Scientist: The target is a bacterial DUF2442 domain-containing protein: MTPSAPWRVTDVQPLPDYRLKVRFRDKTEGIVDLSRLVTGEGAGVFAALRDPALFAQVRVECGAVTWPGGLDLAPDAMHEVIRQRGEWVPD

The starting minibinder is: MKTITLEIDGIEFRFVKHSYSLYPGGFRASNLDSGELAYVIFLNSKYEKKDHAVIDLLDYSITISPENTEKIREALR

Colleague: Every structure and effect here is computed rather than measured, with outcomes based on a model's assessment of the predicted interface.

Scientist: The first trial is I41→Y. Binder I41 sits on a strand, against the target's W7 and D76. Does the substitution reduce affinity?

Colleague: No, predicted affinity seems steady. Tyrosine keeps W7 but loses D76, and binder Y39 lets go of target D72. The larger ring apparently offers no net benefit. The starting design remains the baseline, the best so far, which changes only when a variant beats it.

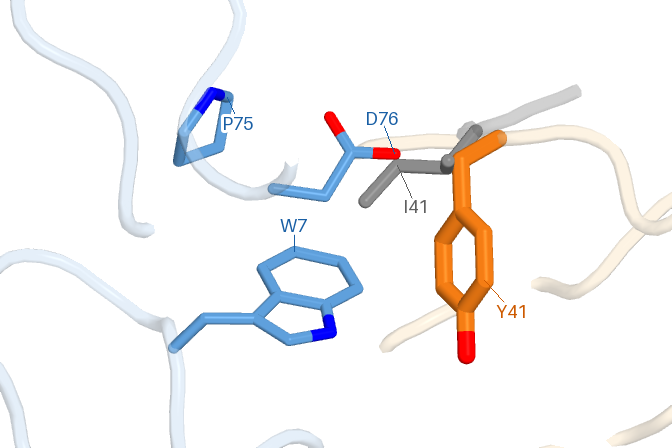
I41→Y with target W7, P75 and D76, showing the old side chain in gray, the new in orange and target residues in blue. The close-ups each come from a single predicted structure, whose polar contacts are dashed; the text counts only contacts that most of the models share.

Scientist: Binder H18, in a loop, rests on target G70. Were the binder to carry H18→K, how would it fare?

Colleague: Likely on par with the baseline. Lysine only grazes G70, and binder R28 loses its hydrogen bond to target T66, suggesting that neither contact is essential.

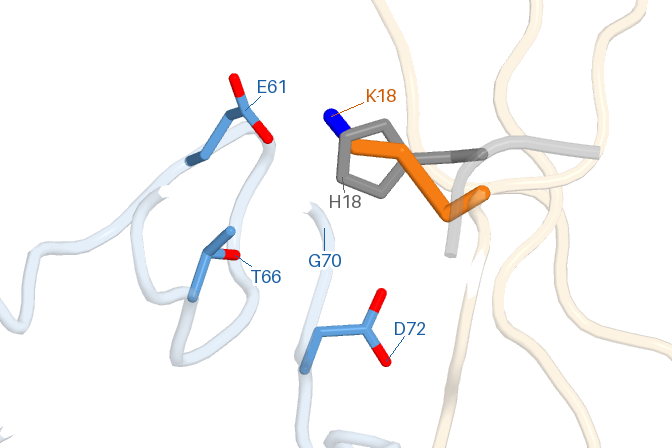
H18→K with target E61, T66, G70 and D72.

Scientist: Binder Y20 lies against target V45 and L71, while its strand pairs with the backbone of target G70 and D72. Does Y20→W disrupt association?

Colleague: No, predicted association is unaffected. Tryptophan keeps the same packing and backbone hydrogen bonds, so either aromatic ring seems able to cover this hydrophobic patch.

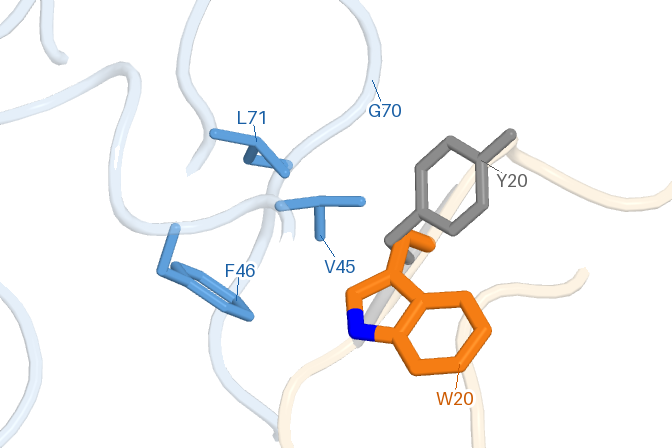
Y20→W with target V45, F46, G70 and L71.

Scientist: On that strand, binder L22 nestles among target L37, F46, L73, W88 and P90, with backbone bonds to D72 and A74. Does L22→V improve binding, or is it a liability?

Colleague: Neither; it's predicted to be neutral. Valine reaches only F46 and W88 and loses the backbone bonds, while binder Y20 leaves target L71. The contacts don't explain why this costs so little.

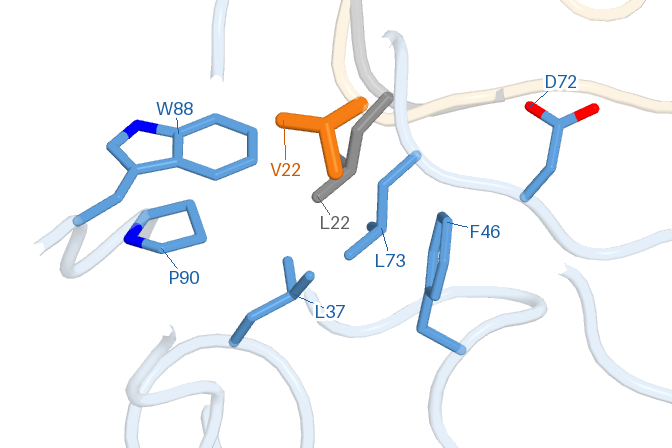
L22→V with target L37, F46, D72, L73, W88 and P90.

Scientist: Binder loop residue S19 hydrogen-bonds to the backbone of target G70. Is binding diminished in the S19→A variant?

Colleague: No, modelled binding is undiminished. The bond goes with the hydroxyl, while binder D56 gains one to the backbone of target A5, which may compensate.

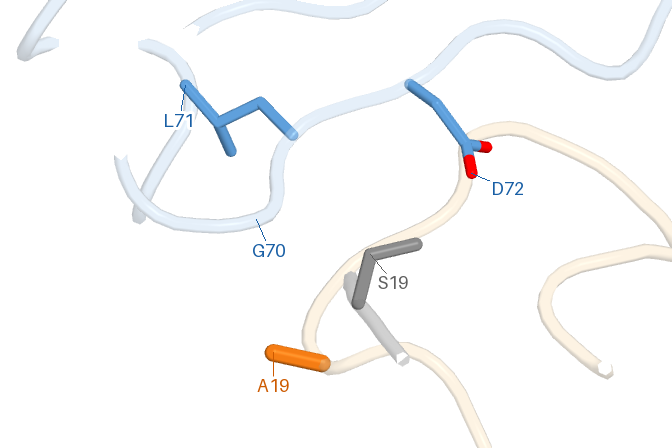
S19→A with target G70, L71 and D72.

Scientist: Next come S21→N, R28→V and D56→N, all on strands. Binder S21 hydrogen-bonds to target D72. Binder R28 forms salt bridges with target E61 and D72 and contacts C62 and T66. Binder D56 bonds to target W7 and pairs with R8's charge. Does the combination reduce affinity?

Colleague: Yes, predicted affinity seems to decrease, and the binder can't be placed reliably. Removing the charges behind those salt bridges is a plausible cause, but no single substitution can be blamed.

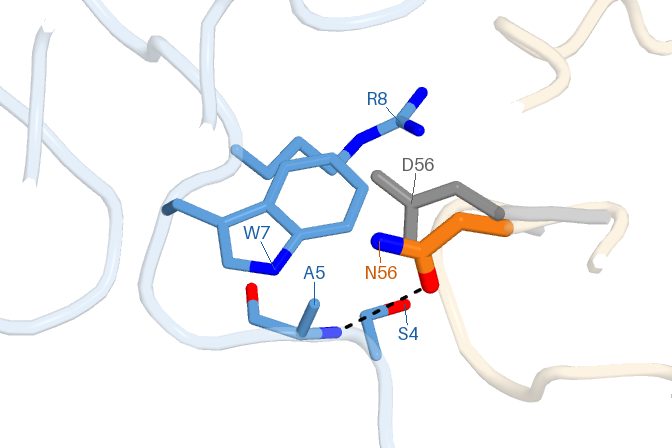
D56→N with target S4, A5, W7 and R8.

Scientist: Binder H18 touches target G70, binder L22 fills the pocket around target F46, and binder loop residue P24 brushes target A74 and D76. How would a binder carrying H18→K, L22→A and P24→G fare?

Colleague: Likely better than the baseline, so all three carry forward. Alanine keeps the backbone bonds but packs only against F46, lysine and glycine hardly reach the target, and binder I41 gains target P75. Glycine might relax the loop beside the paired strand, though its effect isn't isolated.

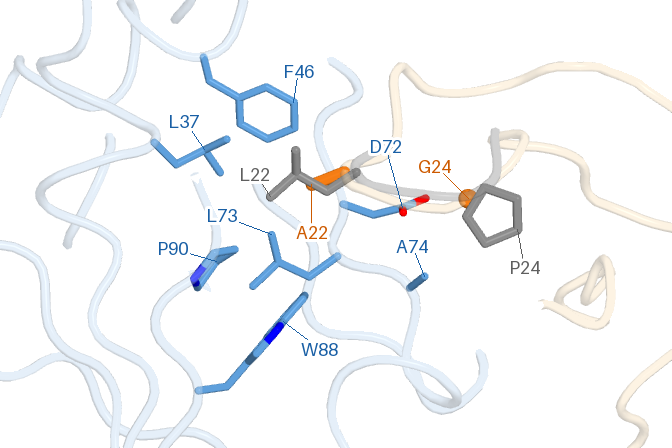
L22→A and P24→G with target L37, F46, D72, L73, A74, W88 and P90.

Scientist: Binder I41 now touches target W7, P75 and D76. Does I41→V disrupt association?

Colleague: No, predicted association is promoted, and valine joins the baseline. It keeps W7 and D76, while binder F42 gains target D76 and binder Y47 reaches target A77 and E80. A smaller side chain may let these neighbors settle against the target's helix, which fits tyrosine bringing no gain here.

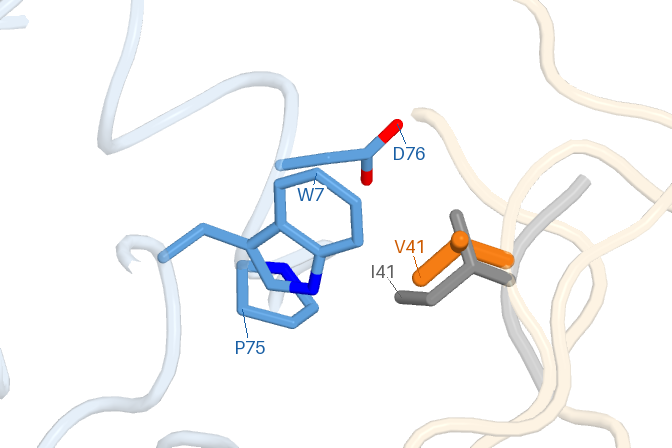
I41→V with target W7, P75 and D76.

Scientist: Binder Y20 still covers target V45 and pairs with the target's backbone. Does Y20→D improve binding, or is it a liability?

Colleague: It's a predicted liability. Aspartate scarcely reaches V45, its backbone pairing is gone, and binder S19 and S21 lose hydrogen bonds to target D72. Unlike tryptophan, a short, charged side chain probably can't hold the strand against this nonpolar surface.

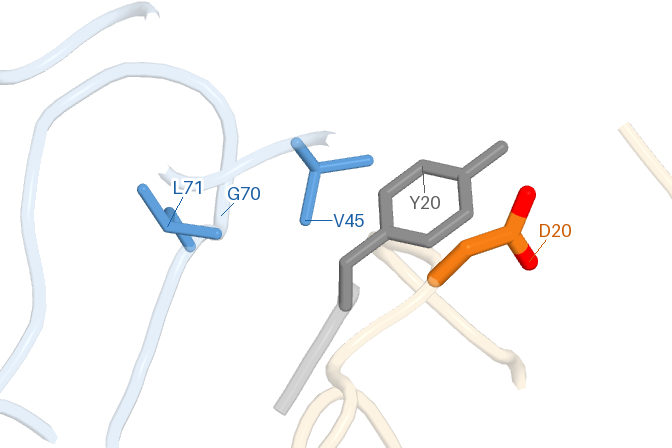
Y20→D with target V45, G70 and L71.

Scientist: Consider Y20→A, L37→E and Y60→F. Binder Y20 covers target V45, the binder's strand residue L37 touches target C62, and its loop residue Y60 skims target T2, P3 and S4. Is binding diminished?

Colleague: Yes, it is predicted to be diminished. Glutamate keeps C62 and phenylalanine meets target M1, but alanine makes only glancing contact, and binder S19, S21 and A22 lose bonds to target D72. The resemblance to Y20→D suggests the missing ring matters, though the other substitutions may contribute.

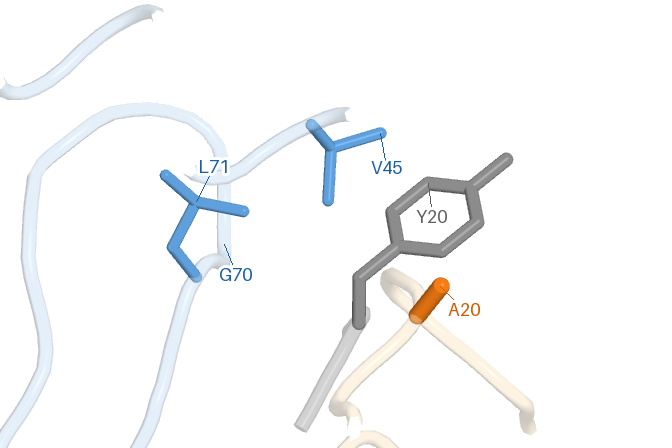
Y20→A with target V45, G70 and L71.

Scientist: In the current baseline, binder A22 touches target F46 and L73. Does A22→L reduce affinity?

Colleague: No, predicted affinity seems to increase, and leucine enters the baseline. It keeps the backbone pairing and adds target L37, W88 and P90, although binder Y23 loses target P90 and D91. Fuller hydrophobic packing probably helps, so the earlier combination may have succeeded despite its alanine.

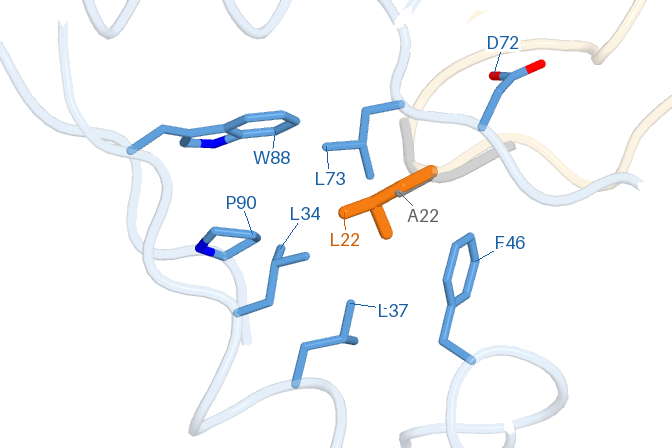
A22→L with target L34, L37, F46, D72, L73, W88 and P90.

Scientist: With binder L22 in that pocket, binder L37 on target C62 and binder Y60 on target M1, how would L22→S, L37→E and Y60→F fare together?

Colleague: Likely far worse than the baseline. Glutamate and phenylalanine retain those partners, but serine finds no lasting contact, and binder Y20 loses target V45 and its backbone bond to G70. A polar side chain probably suits the pocket less than alanine, valine or leucine, though serine isn't tested alone.

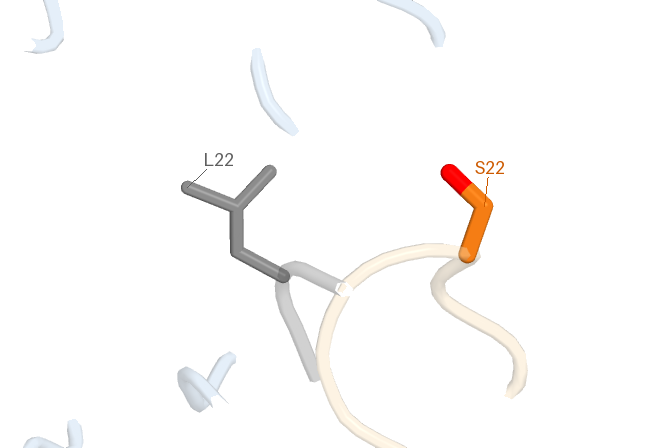
L22→S, with the old binder laid onto the new pose and no target residue near enough to draw.

Scientist: Binder D56 meets target R8 through packing, a backbone hydrogen bond and a salt bridge. Does D56→E disrupt association?

Colleague: Yes, predicted association is severely disrupted. Glutamate keeps the backbone bond but lies against target W7 and loses the salt bridge. Binder F42 and Y47 also lose target D76 and A77, respectively. The charge is unchanged, so the extra methylene probably puts it out of position.

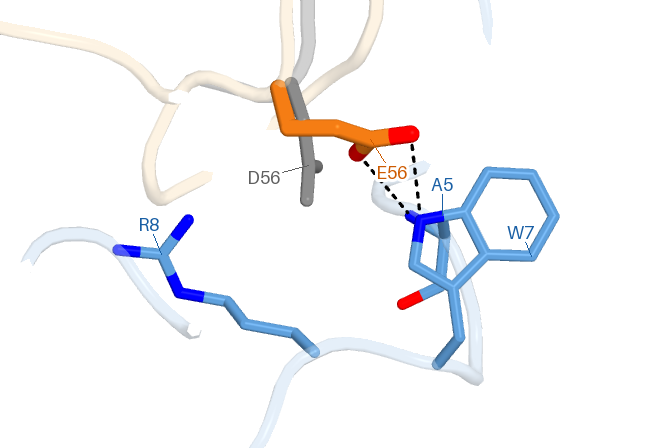
D56→E with target A5, W7 and R8.

Scientist: Now Y39→W, F42→Y and D56→N. Binder strand residue Y39 contacts target A64 and P75 and hydrogen-bonds to D72. Binder loop residue F42 touches target W7 and D76, and binder D56 pairs with target R8. Is this set an improvement or a liability?

Colleague: It's predicted to be a large liability. Tryptophan keeps the packing without the hydrogen bond, and tyrosine has no stable partner. Asparagine still touches R8 and bonds to target S4, but cannot form a salt bridge. That echoes D56→E, although any of these losses could matter.

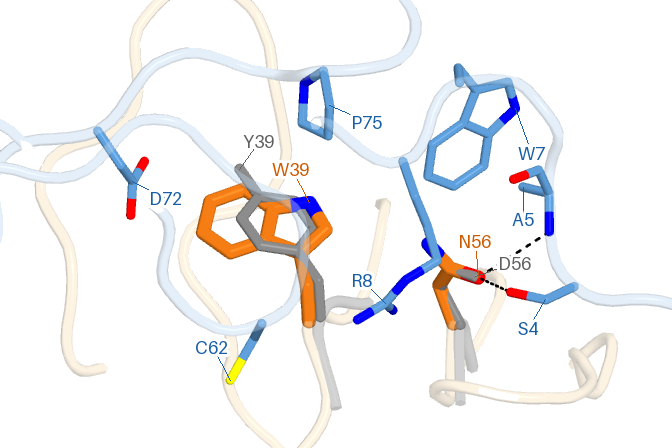
Y39→W and D56→N with target S4, A5, W7, R8, C62, D72 and P75.

Scientist: Binder A38, on a strand, makes only faint contact with target C62. Is binding diminished in the A38→V variant?

Colleague: Yes, modelled binding is greatly diminished. Valine's contact is just as faint, but others shift: binder F42 and Y47 lose target D76 and E80, respectively, while binder L43 picks up D76. The branched side chain may disturb the binder's own packing; its direct contacts don't explain the drop.

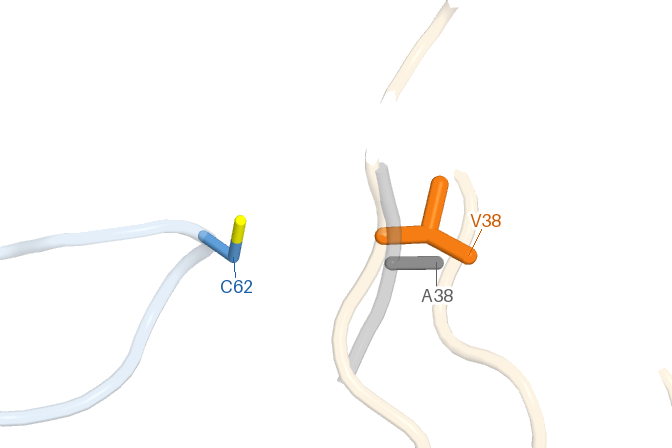
A38→V with target C62.

Scientist: Binder strand residue S61 pairs with the backbone of target T2 and hydrogen-bonds to that of P3. Does S61→Q reduce affinity?

Colleague: No, computed affinity seems steady. Glutamine trades the P3 bond for packing against target T2 and A5. The backbone pairing survives and may matter more than the side chain.

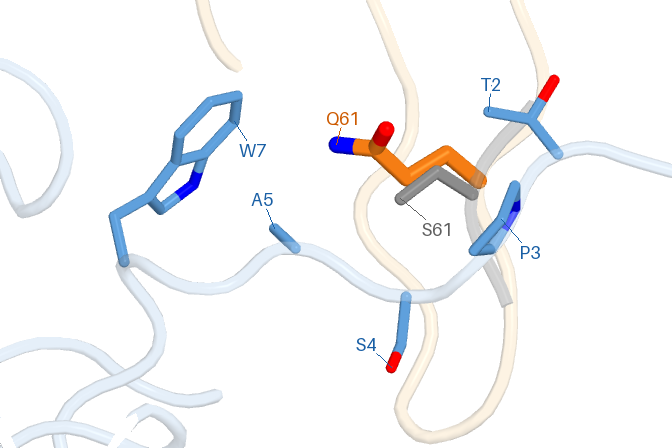
S61→Q with target T2, P3, S4, A5 and W7.

Scientist: Binder Y47 reaches from a loop to A77 and E80 on a target helix. Were the binder to carry Y47→W, how would it fare?

Colleague: Likely better than the baseline, and tryptophan is kept. It spans target D76, A77, E80 and V81. The broader ring seems to cover enough helix to outweigh binder V41 and F42 losing D76.

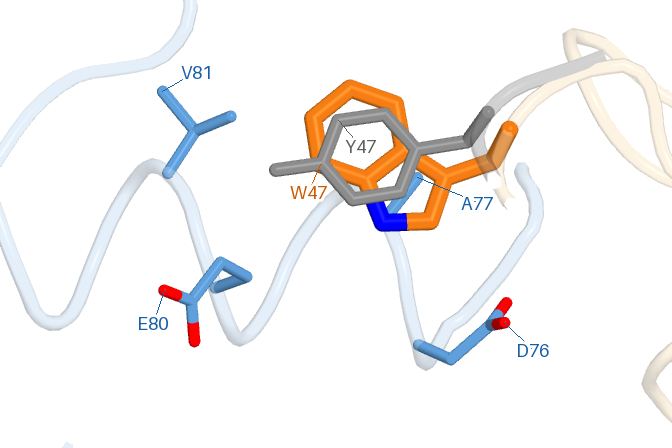
Y47→W with target D76, A77, E80 and V81.

Scientist: Binder S21 hydrogen-bonds to target D72 from the paired strand. Does S21→L disrupt association?

Colleague: Yes, predicted association is strongly disrupted. Leucine touches D72 but can't replace the hydroxyl's bond, and binder Y20 and L22 lose backbone bonds to D72, with L22 also losing target A74. Nonpolar bulk beside the carboxylate probably pries the strands apart.

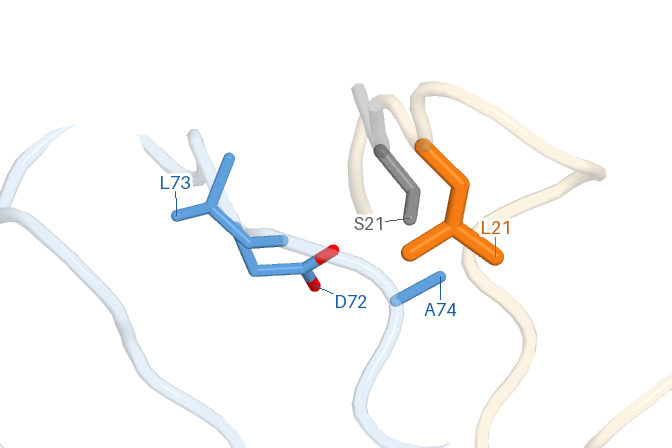
S21→L with target D72, L73 and A74.

Scientist: Which design ranks best overall?

Colleague: The one carrying H18→K, P24→G, I41→V and Y47→W. It ranks far above the start, and its interface is predicted with confidence: MKTITLEIDGIEFRFVKKSYSLYGGGFRASNLDSGELAYVVFLNSKWEKKDHAVIDLLDYSITISPENTEKIREALR

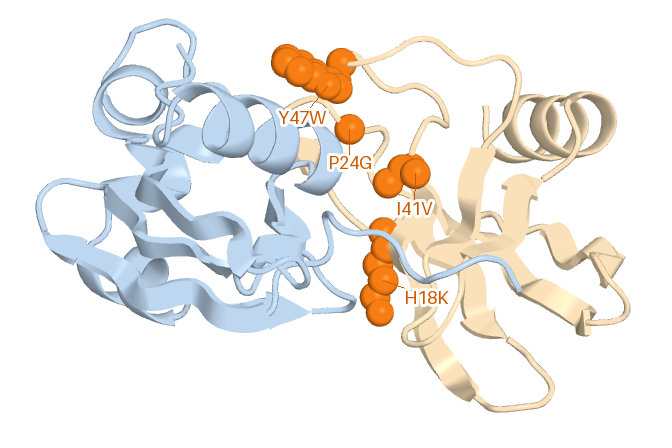
The whole final complex, with the target pale blue, the binder pale orange and side chains that differ from the start as orange spheres.

Scientist: So what does this target want from a binder?

Colleague: The predictions favor a binder strand paired with the target's backbone from G70 to A74. Along it, they prefer an aromatic at position 20 over target V45, a small hydrogen-bonding serine at 21, and leucine at 22 in the pocket around target F46 and W88. Binder S19, R28 and Y39 give target D72 further polar partners.

Elsewhere on the binder, they favor aspartate at 56 for target R8, compact valine at 41 against target W7, and tryptophan at 47 across the target's helix. Glycine at 24 may help, while positions 18 and 61 tolerate the alternatives tried.

They argue against small or charged residues at 20, nonpolar bulk at 21, branching at 38 and a longer acid at 56. Less certainly, since the evidence comes from combined substitutions, they also disfavor a polar residue at 22 and removing the charge at 56.